Interviewer: The target is a nucleic acid-binding protein, or possibly one domain of it: MDIYVDASTLIALGTVGELELLLNFDGNVVVPTAVLEEVTTEPARANVDSLLEREDARRSGDRDSFSKYREKAQQILGEESPSGDVVLIETVLWKRDIDTEIAIVSDDRRVRTVAEGLGATVTGTVGVVVRAVHEGLDPSEAKDLIRRIDSRGLHMTGELRETAYRLIDETAKE

The starting design is a 64-residue minibinder: SKKKASEKVEKIEDLLDEVEDGNGDKEESLKEAEEIYEELVKDHPDDKKPIEIAEELIYDFKSL

Here is the predicted structure of the unmutated complex.
Amino acid sequence: MDIYVDASTLIALGTVGELELLLNFDGNVVVPTAVLEEVTTEPARANVDSLLEREDARRSGDRDSFSKYREKAQQILGEESPSGDVVLIETVLWKRDIDTEIAIVSDDRRVRTVAEGLGATVTGTVGVVVRAVHEGLDPSEAKDLIRRIDSRGLHMTGELRETAYRLIDETAKE
Amino acid sequence: SKKKASEKVEKIEDLLDEVEDGNGDKEESLKEAEEIYEELVKDHPDDKKPIEIAEELIYDFKSL
């Protein structure tokens, strides 16, 4: 199952140098061109470029002939231009039409709700860190990572941060 | 059946993505994508959505 990642997740993990955590999921990591273009800050962009050199990660190009899917995604999201989020929902729509499983990594509540409602598997940056704990990342290191992401990239609500700490501890007890 | 049709569409997508990223020869990869498309139509003639999507991918491929 291919894993499509939004720009804010790439910025959050890329800024702290932890994009490799995305590779703990089964499947290839895919970054659409529209999403990559939204990653304009360093060191996040340089780290995304390095991720895309791996065999289990790739960029996907613009789909000029998929305008019907793009227009529907824009309508569903209420957006006037083909943002990275529009391209993620566009991809969910056409993958569904061919009965192909897809995962979306996003911290945007609307994108997550729409993608899940269309049948995609959905997680966020916290889910990426929790999966890494399941794969052997030390819980203390995972909590430090949450703090770094919160302070340097993705600014979390206190509720989300406390949920992250609880999930890290629960996963570590498995 | 449907799983095999989707796998062929995904192979075409992967070939297009590789060429767009500068990995691989466009003419050879397009030929391979067109062969997969012919197999898709032959093996799954009633799967209209996979066939339509594969045609759109190949159209974009030819535009590179």
């Amino acid at each position: 199952m291919d894993i499509y990642v939004d720009a804010s997740t790439l910025i959050a993990l890329g800024t702290v140098g932890e994009l490799e955590l995305l590779l703990n999921f089964d499947g290839n990591v895919v970054v659409p061109t529209a999403v990559l273009e939204e990653v304009t800050t360093e060191p996040a962009r340089a780290n995304v470029d390095s991720l895309l050199e791996r065999e289990d990660a790739r960029r996907s190009g613009d789909r000029d002939s998929f305008s019907k899917y793009r227009e529907k995604a824009q309508q569903i999201l209420g957006e006037e231009s083909p943002s990275g989020d529009v391209v993620l929902i566009e991809t969910v729509l056409w993958k569904r039409d061919i009965d192909t499983e897809i995962a979306i990594v996003s911290d945007d509540r609307r994108v997550r709700t729409v993608a899940e409602g269309l049948g995609a598997t959905v997680t966020g940056t916290v889910g990426v860190v929790v999966r890494a704990v399941h794969e052997g990342l030390d819980p203390s290191e995972a909590k430090d990572l949450i703090r770094r992401i919160d302070s340097r990239g993705l600014h979390m609500t206190g509720e989300l941060r406390e949920t992250a700490y609880r999930l890290i501890d629960e996963t570590a007890k498995e | 059946s449907k799983k095999k049709a989707s796998e062929k569409v995904e192979k075409i997508e992967d070939l297009l993505d590789e060429v767009e990223d500068g990995n691989g020869d466009k003419e050879e990869s397009l030929k391979e994508a067109e062969e997969i498309y012919e197999e898709l139509v032959k093996d799954h003639p009633d799967d209209k959505k996979p066939i339509e999507i594969a045609e759109e991918l190949i159209y974009d491929f030819k535009s590179l």

How does it sit on the target?

Designer: The binder's first helix lays acidic side chains against target Arg58, Arg63 and Lys95. Its third helix rests on target Ser65 and a hydrophobic patch of Phe66, Trp94 and Ile98. These structures and all changes in binding are computed by a model, not measured. Each trial is compared with the reference, the best design so far.

Interviewer: What does the mutation E56P do?

Designer: Binder Glu56 lies against target Ser65 and Phe66, with a backbone hydrogen bond to the serine. The proline version is predicted to bind more weakly. Those contacts survive, but binder Asp60 loses part of its hold on that serine, perhaps because proline distorts the helix.

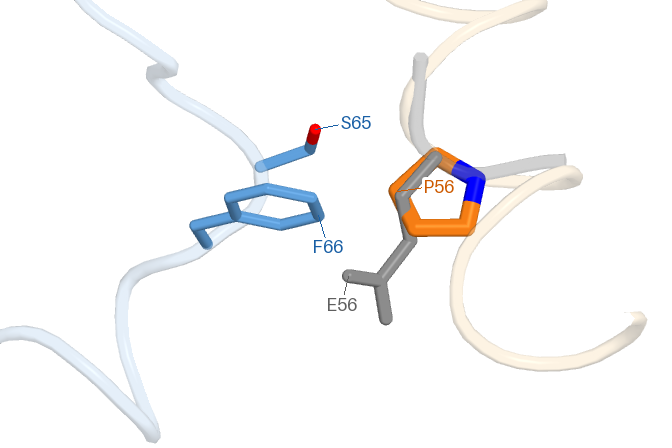
E56P is shown with the old side chain in gray, the new one in orange, and target Ser65 and Phe66 in blue. Each close-up shows one of several predicted models, with close polar atoms joined by dashes; the text goes by what most predictions agree on, which may be fewer bonds.

Interviewer: And E56L, replacing the same glutamate?

Designer: That is strongly favored by the calculation and becomes the reference. Leucine packs against target Ser65 and Phe66 without the hydrogen bond, and binder Ser6 and Glu10 now reach target Ile98 and Thr100, respectively. A nonpolar, helix-friendly side chain probably suits the aromatic ring better than a charged one.

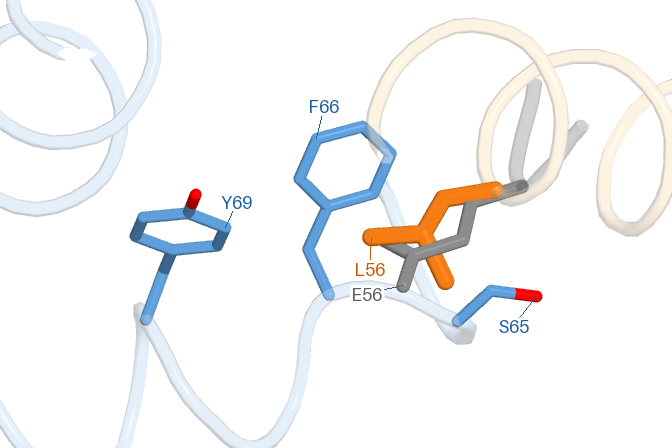
E56L appears beside target Ser65, Phe66 and Tyr69.

Interviewer: What about I53T?

Designer: Binder Ile53 nestles among target Phe66, Tyr69, Trp94 and Ile98. With threonine, the modelled interface deteriorates. The tyrosine contact disappears, and a hydroxyl is probably costly to bury in such hydrophobic surroundings.

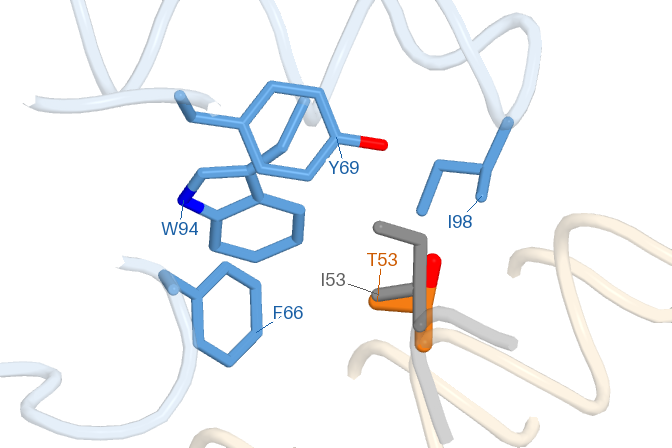
I53T is shown among target Phe66, Tyr69, Trp94 and Ile98.

Interviewer: How does K2I fare?

Designer: Binder Lys2, at the start of the first helix, leans on target Asp99. Isoleucine is predicted to bind more tightly and is carried forward. It also touches target Ile98, whose backbone gains a hydrogen bond from binder Ser6. The likely benefit is more nonpolar cover at the edge of the patch.

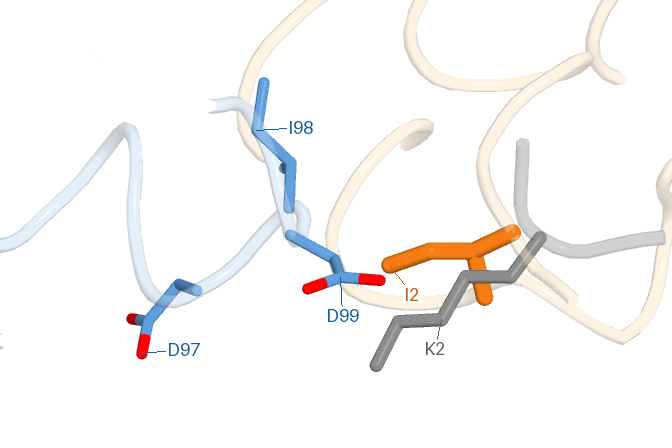
K2I sits beside target Asp97, Ile98 and Asp99.

Interviewer: What happens with E10L, I53V and K62A together?

Designer: On the binder, Glu10 grazes target Thr100, Ile53 sits in the patch, and Lys62 has no lasting contact. The combination scores level with the reference and is not kept. Leucine settles against target Thr100, while valine loses target Tyr69, which binder Leu56 picks up. The mutations could be neutral or could cancel out.

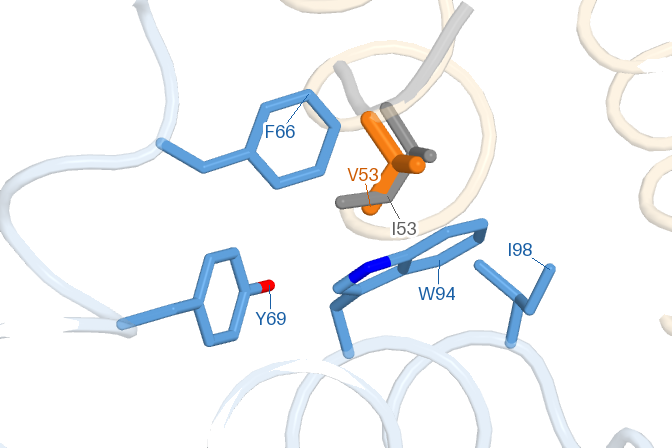
I53V is drawn with target Phe66, Tyr69, Trp94 and Ile98.

Interviewer: And L56V?

Designer: Binder Leu56 covers target Ser65 and Phe66. Valine scores far below it. It touches both residues, but binder Asp60 loses contacts with target Arg63 and Ser65. Being shorter and branched near the backbone, valine may support this stretch of helix poorly.

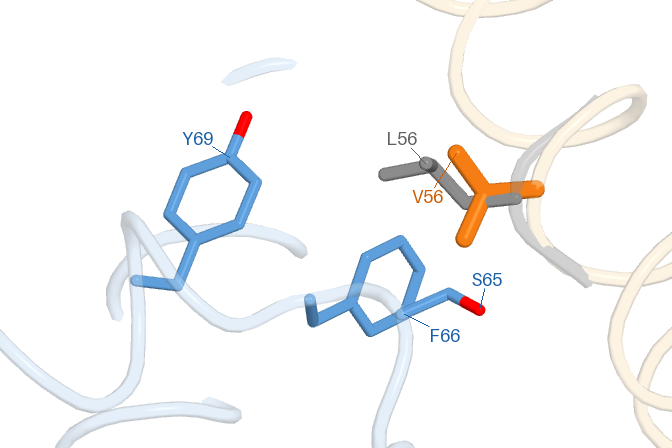
L56V is shown against target Ser65, Phe66 and Tyr69.

Interviewer: What does I53W do?

Designer: It replaces the isoleucine enclosed by target Phe66, Tyr69, Trp94 and Ile98, and is computed to be highly unfavorable. No reliable binding arrangement emerges, so there are no new contacts to describe. Tryptophan is probably too large for the space.

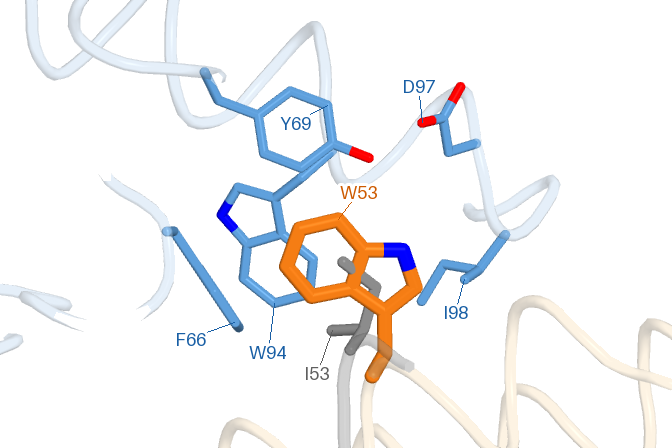
I53W appears with target Phe66, Tyr69, Trp94, Asp97 and Ile98.

Interviewer: How about L57S?

Designer: Binder Leu57 rests on target Arg63 and Phe66. The serine version is predicted to bind much more weakly. Serine only brushes the ring, likely leaving a gap. Binder Glu13 also trades its links to target Tyr4 and Lys95 for a salt bridge to Arg63.

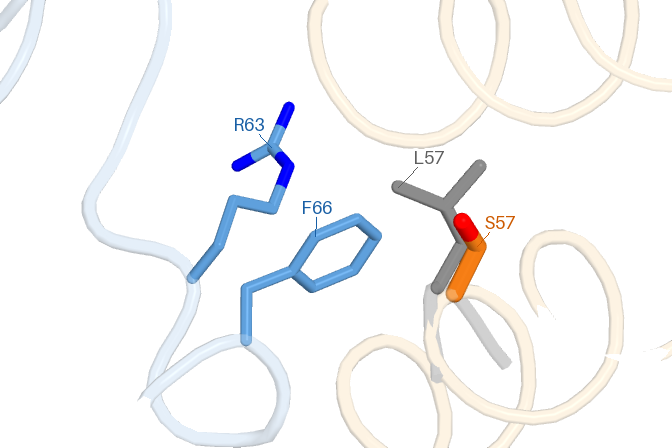
L57S faces target Arg63 and Phe66.

Interviewer: What comes of I2F?

Designer: Binder Ile2 touches target Ile98 and Asp99. Predicted binding is essentially unchanged, so isoleucine stays. Phenylalanine meets the same residues, suggesting that extra bulk finds little more to cover.

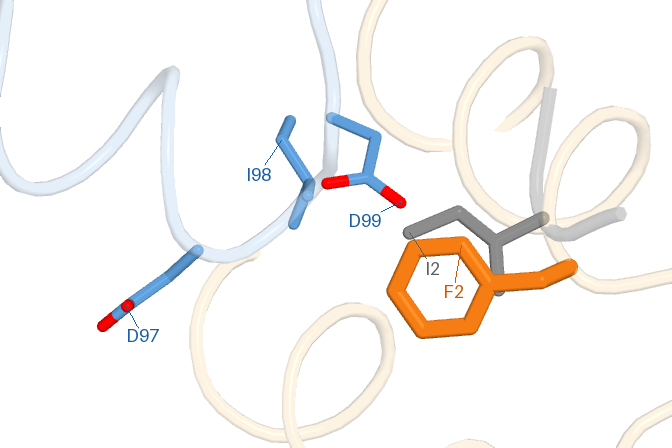
I2F is drawn beside target Asp97, Ile98 and Asp99.

Interviewer: And a trial with D21N, L56I and L57S?

Designer: Binder Asp21 skims target Arg59, while the leucines cover target Arg63, Ser65 and Phe66. The modelled interface deteriorates sharply. Asparagine hydrogen-bonds to target Arg59, but isoleucine loses target Phe66 and serine hardly reaches it. Uncovering that ring is a plausible cause, since L57S alone is also strongly disfavored.

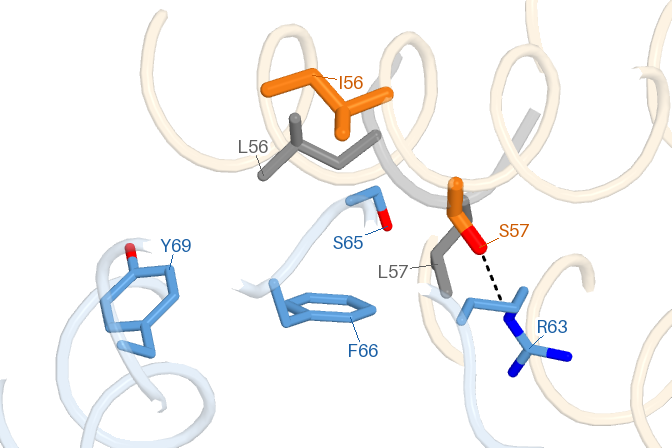
L56I and L57S are shown with target Arg63, Ser65, Phe66 and Tyr69.

Interviewer: What about D21N with L57F and Y59Q?

Designer: Binder Asp21 and Tyr59 lightly touch target Arg59 and Ser65, respectively, and binder Leu57 lies on target Arg63 and Phe66. This set scores above the reference and replaces it. Phenylalanine keeps leucine's partners and adds target Trp94, asparagine hydrogen-bonds to the backbone of target Arg59, and glutamine remains peripheral. Aromatic packing and the new bond may both help, but this trial cannot separate them.

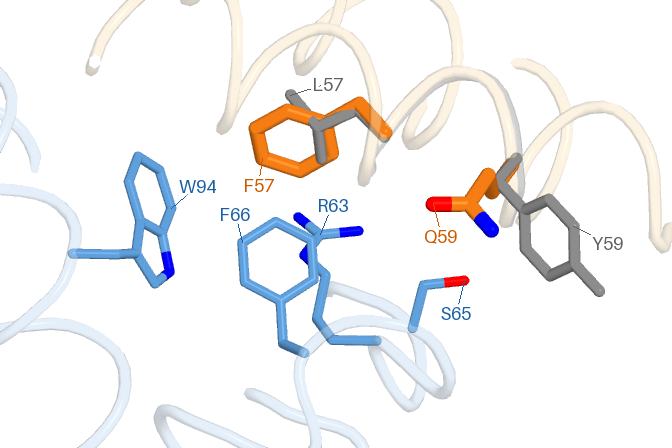
L57F and Y59Q appear with target Arg63, Ser65, Phe66 and Trp94.

Interviewer: How do V9I, P50L and F57H fare?

Designer: Binder Val9 and Pro50 both contact target Ile98, while binder Phe57 spans target Arg63, Phe66 and Trp94. The set is strongly disfavored by the calculation. Histidine loses the arginine. The larger residues at 9 and 50 still touch target Ile98, but binder Ile2 and Ser6 no longer pack there. Crowding, histidine's polarity or both could be responsible.

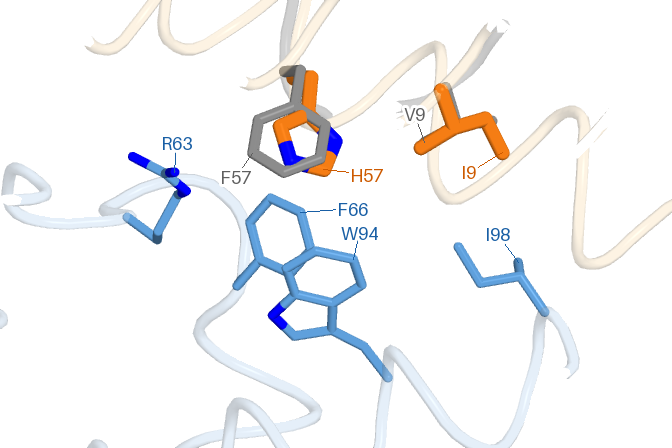
F57H and V9I are drawn with target Arg63, Phe66, Trp94 and Ile98.

Interviewer: And D17F, E20M and L56Y?

Designer: Binder Asp17 forms salt bridges with target Arg58 and Arg63, and binder Glu20 with the latter. Binder Leu56 touches target Ser65, Phe66 and Tyr69. This design is predicted to bind far more weakly. All the new side chains find packing, with tyrosine extending to target Lys68, but those salt bridges vanish. Lost charge pairing or excess bulk may explain it.

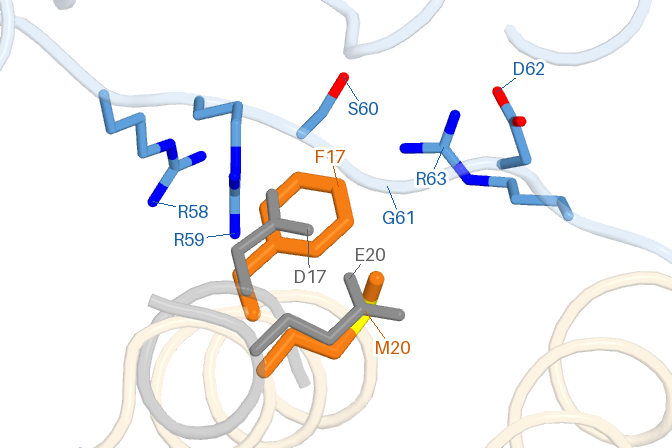
D17F and E20M are shown along the target stretch from Arg58 to Arg63.

Interviewer: What do S6N, E20D and F57V do?

Designer: Binder Ser6 bonds to the backbone of target Ile98, binder Glu20 pairs with target Arg63, and binder Phe57 links that arginine to the patch. The result scores far below the reference. Asparagine preserves serine's contacts, but aspartate loses the salt bridge, valine retains only target Phe66, and binder Ile2 loses its contacts. Shorter reach at 20 and 57 is a possible cause.

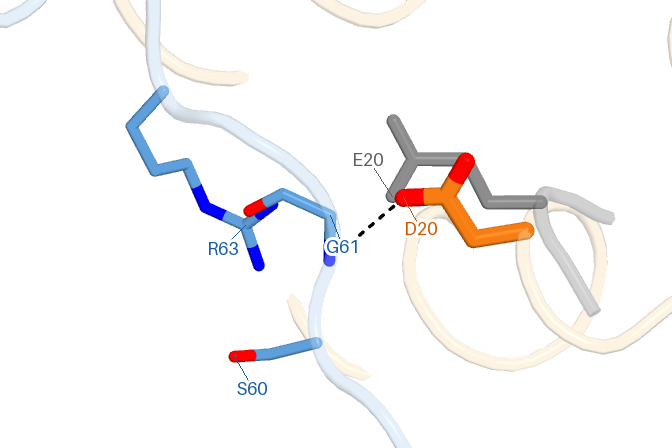
E20D appears near target Ser60, Gly61 and Arg63.

Interviewer: What about I53V by itself?

Designer: Binder Ile53 still contacts target Phe66, Tyr69, Trp94 and Ile98. The calculation has no clear preference, so isoleucine remains. Valine keeps all those partners. Since the similarly sized threonine is disfavored on an earlier reference, nonpolar character seems to matter more than a small loss of volume.

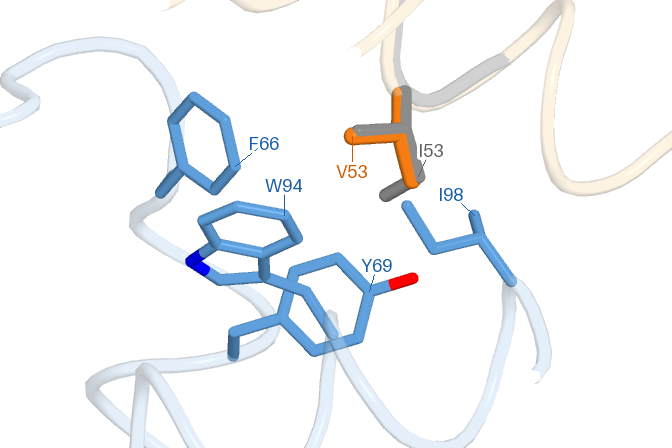
I53V sits among target Phe66, Tyr69, Trp94 and Ile98.

Interviewer: And S6D, E13D and F57L?

Designer: Binder Ser6 bonds to target Ile98, and binder Glu13 pairs with target Arg58, Arg63 and Lys95. Binder Phe57 covers target Arg63, Phe66 and Trp94. The combination is computed to be unfavorable. Binder Asp6 loses the hydrogen bond and brings negative charge near target Asp99, binder Asp13 misses target Arg58, and leucine holds only target Phe66. Any of these could contribute.

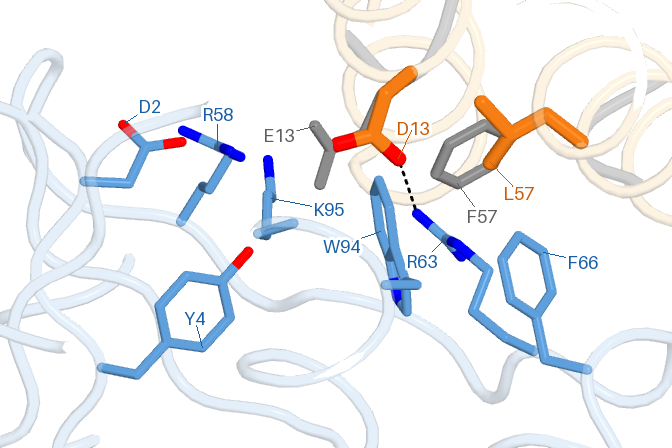
E13D and F57L are shown with target Asp2, Tyr4, Arg58, Arg63, Phe66, Trp94 and Lys95.

Interviewer: How does D60Q fare?

Designer: Binder Asp60 lies along a target loop, hydrogen-bonding to its Asp64 and Ser65. The modelled interface holds about steady, and the reference stands. Glutamine makes equivalent bonds, so hydrogen bonding may matter more here than charge.

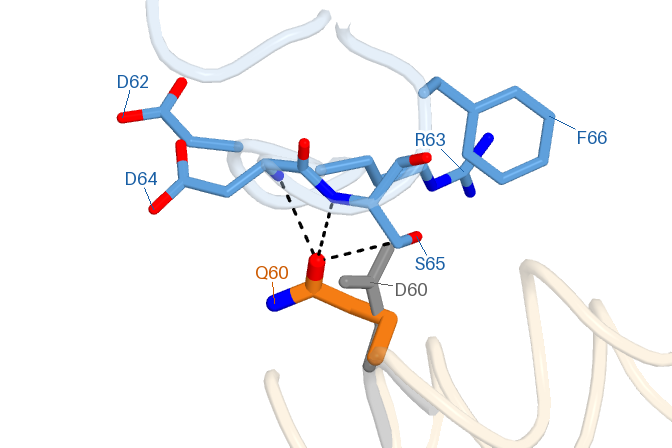
D60Q is drawn beside the target loop from Asp62 to Phe66.

Interviewer: What happens with D17S?

Designer: Binder Asp17 touches target Ser60 and pairs with target Arg58 and Arg63. Serine scores about the same and is not adopted. It only grazes the arginines, and neighboring salt bridges also drop out. The contacts do not explain this tolerance.

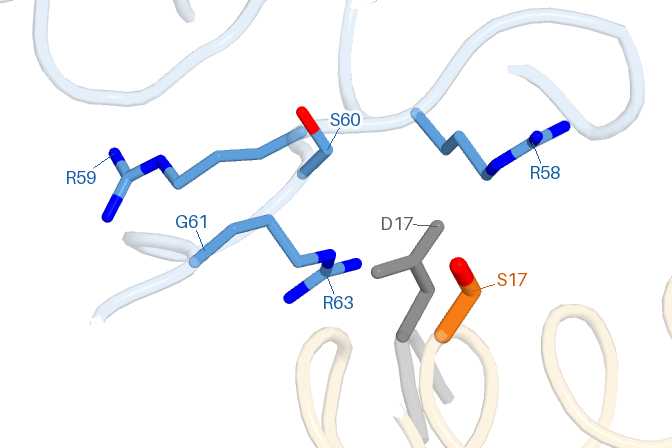
D17S appears with target Arg58, Arg59, Ser60, Gly61 and Arg63.

Interviewer: And Q59Y?

Designer: Binder Gln59 makes only glancing contact with target Ser65. Restoring tyrosine is computed to be roughly neutral, and glutamine stays. Tyrosine is just as peripheral, which suggests that the earlier joint gain comes from L57F, D21N or both.

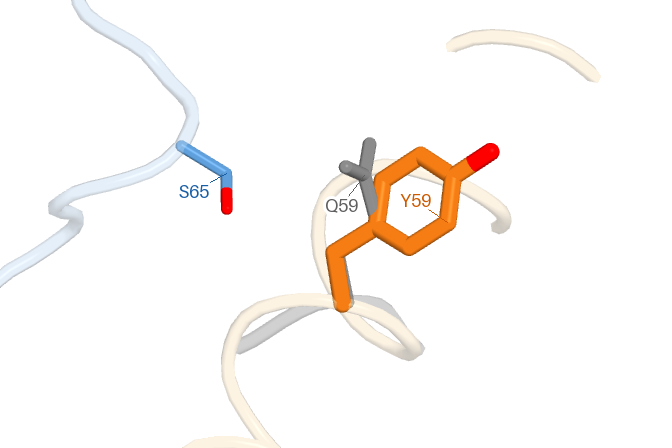
Q59Y is shown next to target Ser65.

Interviewer: Which design is best overall?

Designer: The one carrying K2I, D21N, E56L, L57F and Y59Q, which is predicted to bind much more tightly than the start, with a confidently modelled interface: SIKKASEKVEKIEDLLDEVENGNGDKEESLKEAEEIYEELVKDHPDDKKPIEIAELFIQDFKSL

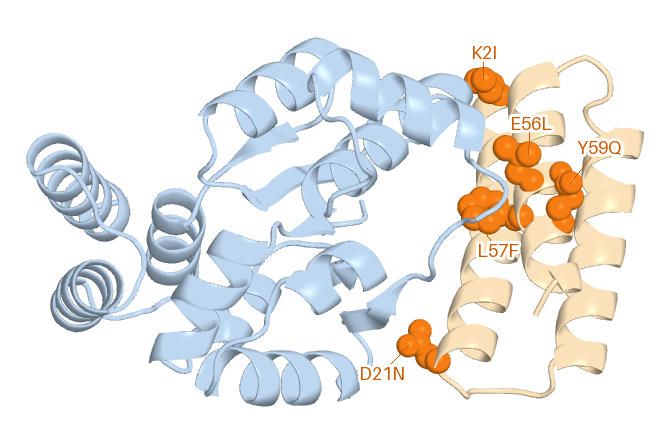
The whole complex shows the target in pale blue and the binder in pale orange, with side chains that differ from the start as orange spheres.

Interviewer: So what does this target want from a binder?

Designer: The predictions favor well-fitted nonpolar side chains over target Phe66, Tyr69, Trp94 and Ile98. On the binder, that means isoleucine or valine at 53, leucine at 56, and a large hydrophobic residue at 57, where the best design has phenylalanine. Isoleucine or phenylalanine at 2 extends the cover.

Around that core, the favored design sets acidic residues against target Arg58, Arg63 and Lys95, although the charge at binder position 17 appears dispensable on its own. It also hydrogen-bonds to the target backbone through binder Ser6, Glu20, Asn21 and Asp60, with glutamine serving about equally well at 60.

The calculation disfavors threonine or tryptophan at 53, proline or valine at 56, and serine at 57. More tentatively, because these mutations come only in groups, it argues against crowding target Ile98, placing an acid beside target Asp99, or shortening or removing the binder's glutamates at 13 and 20.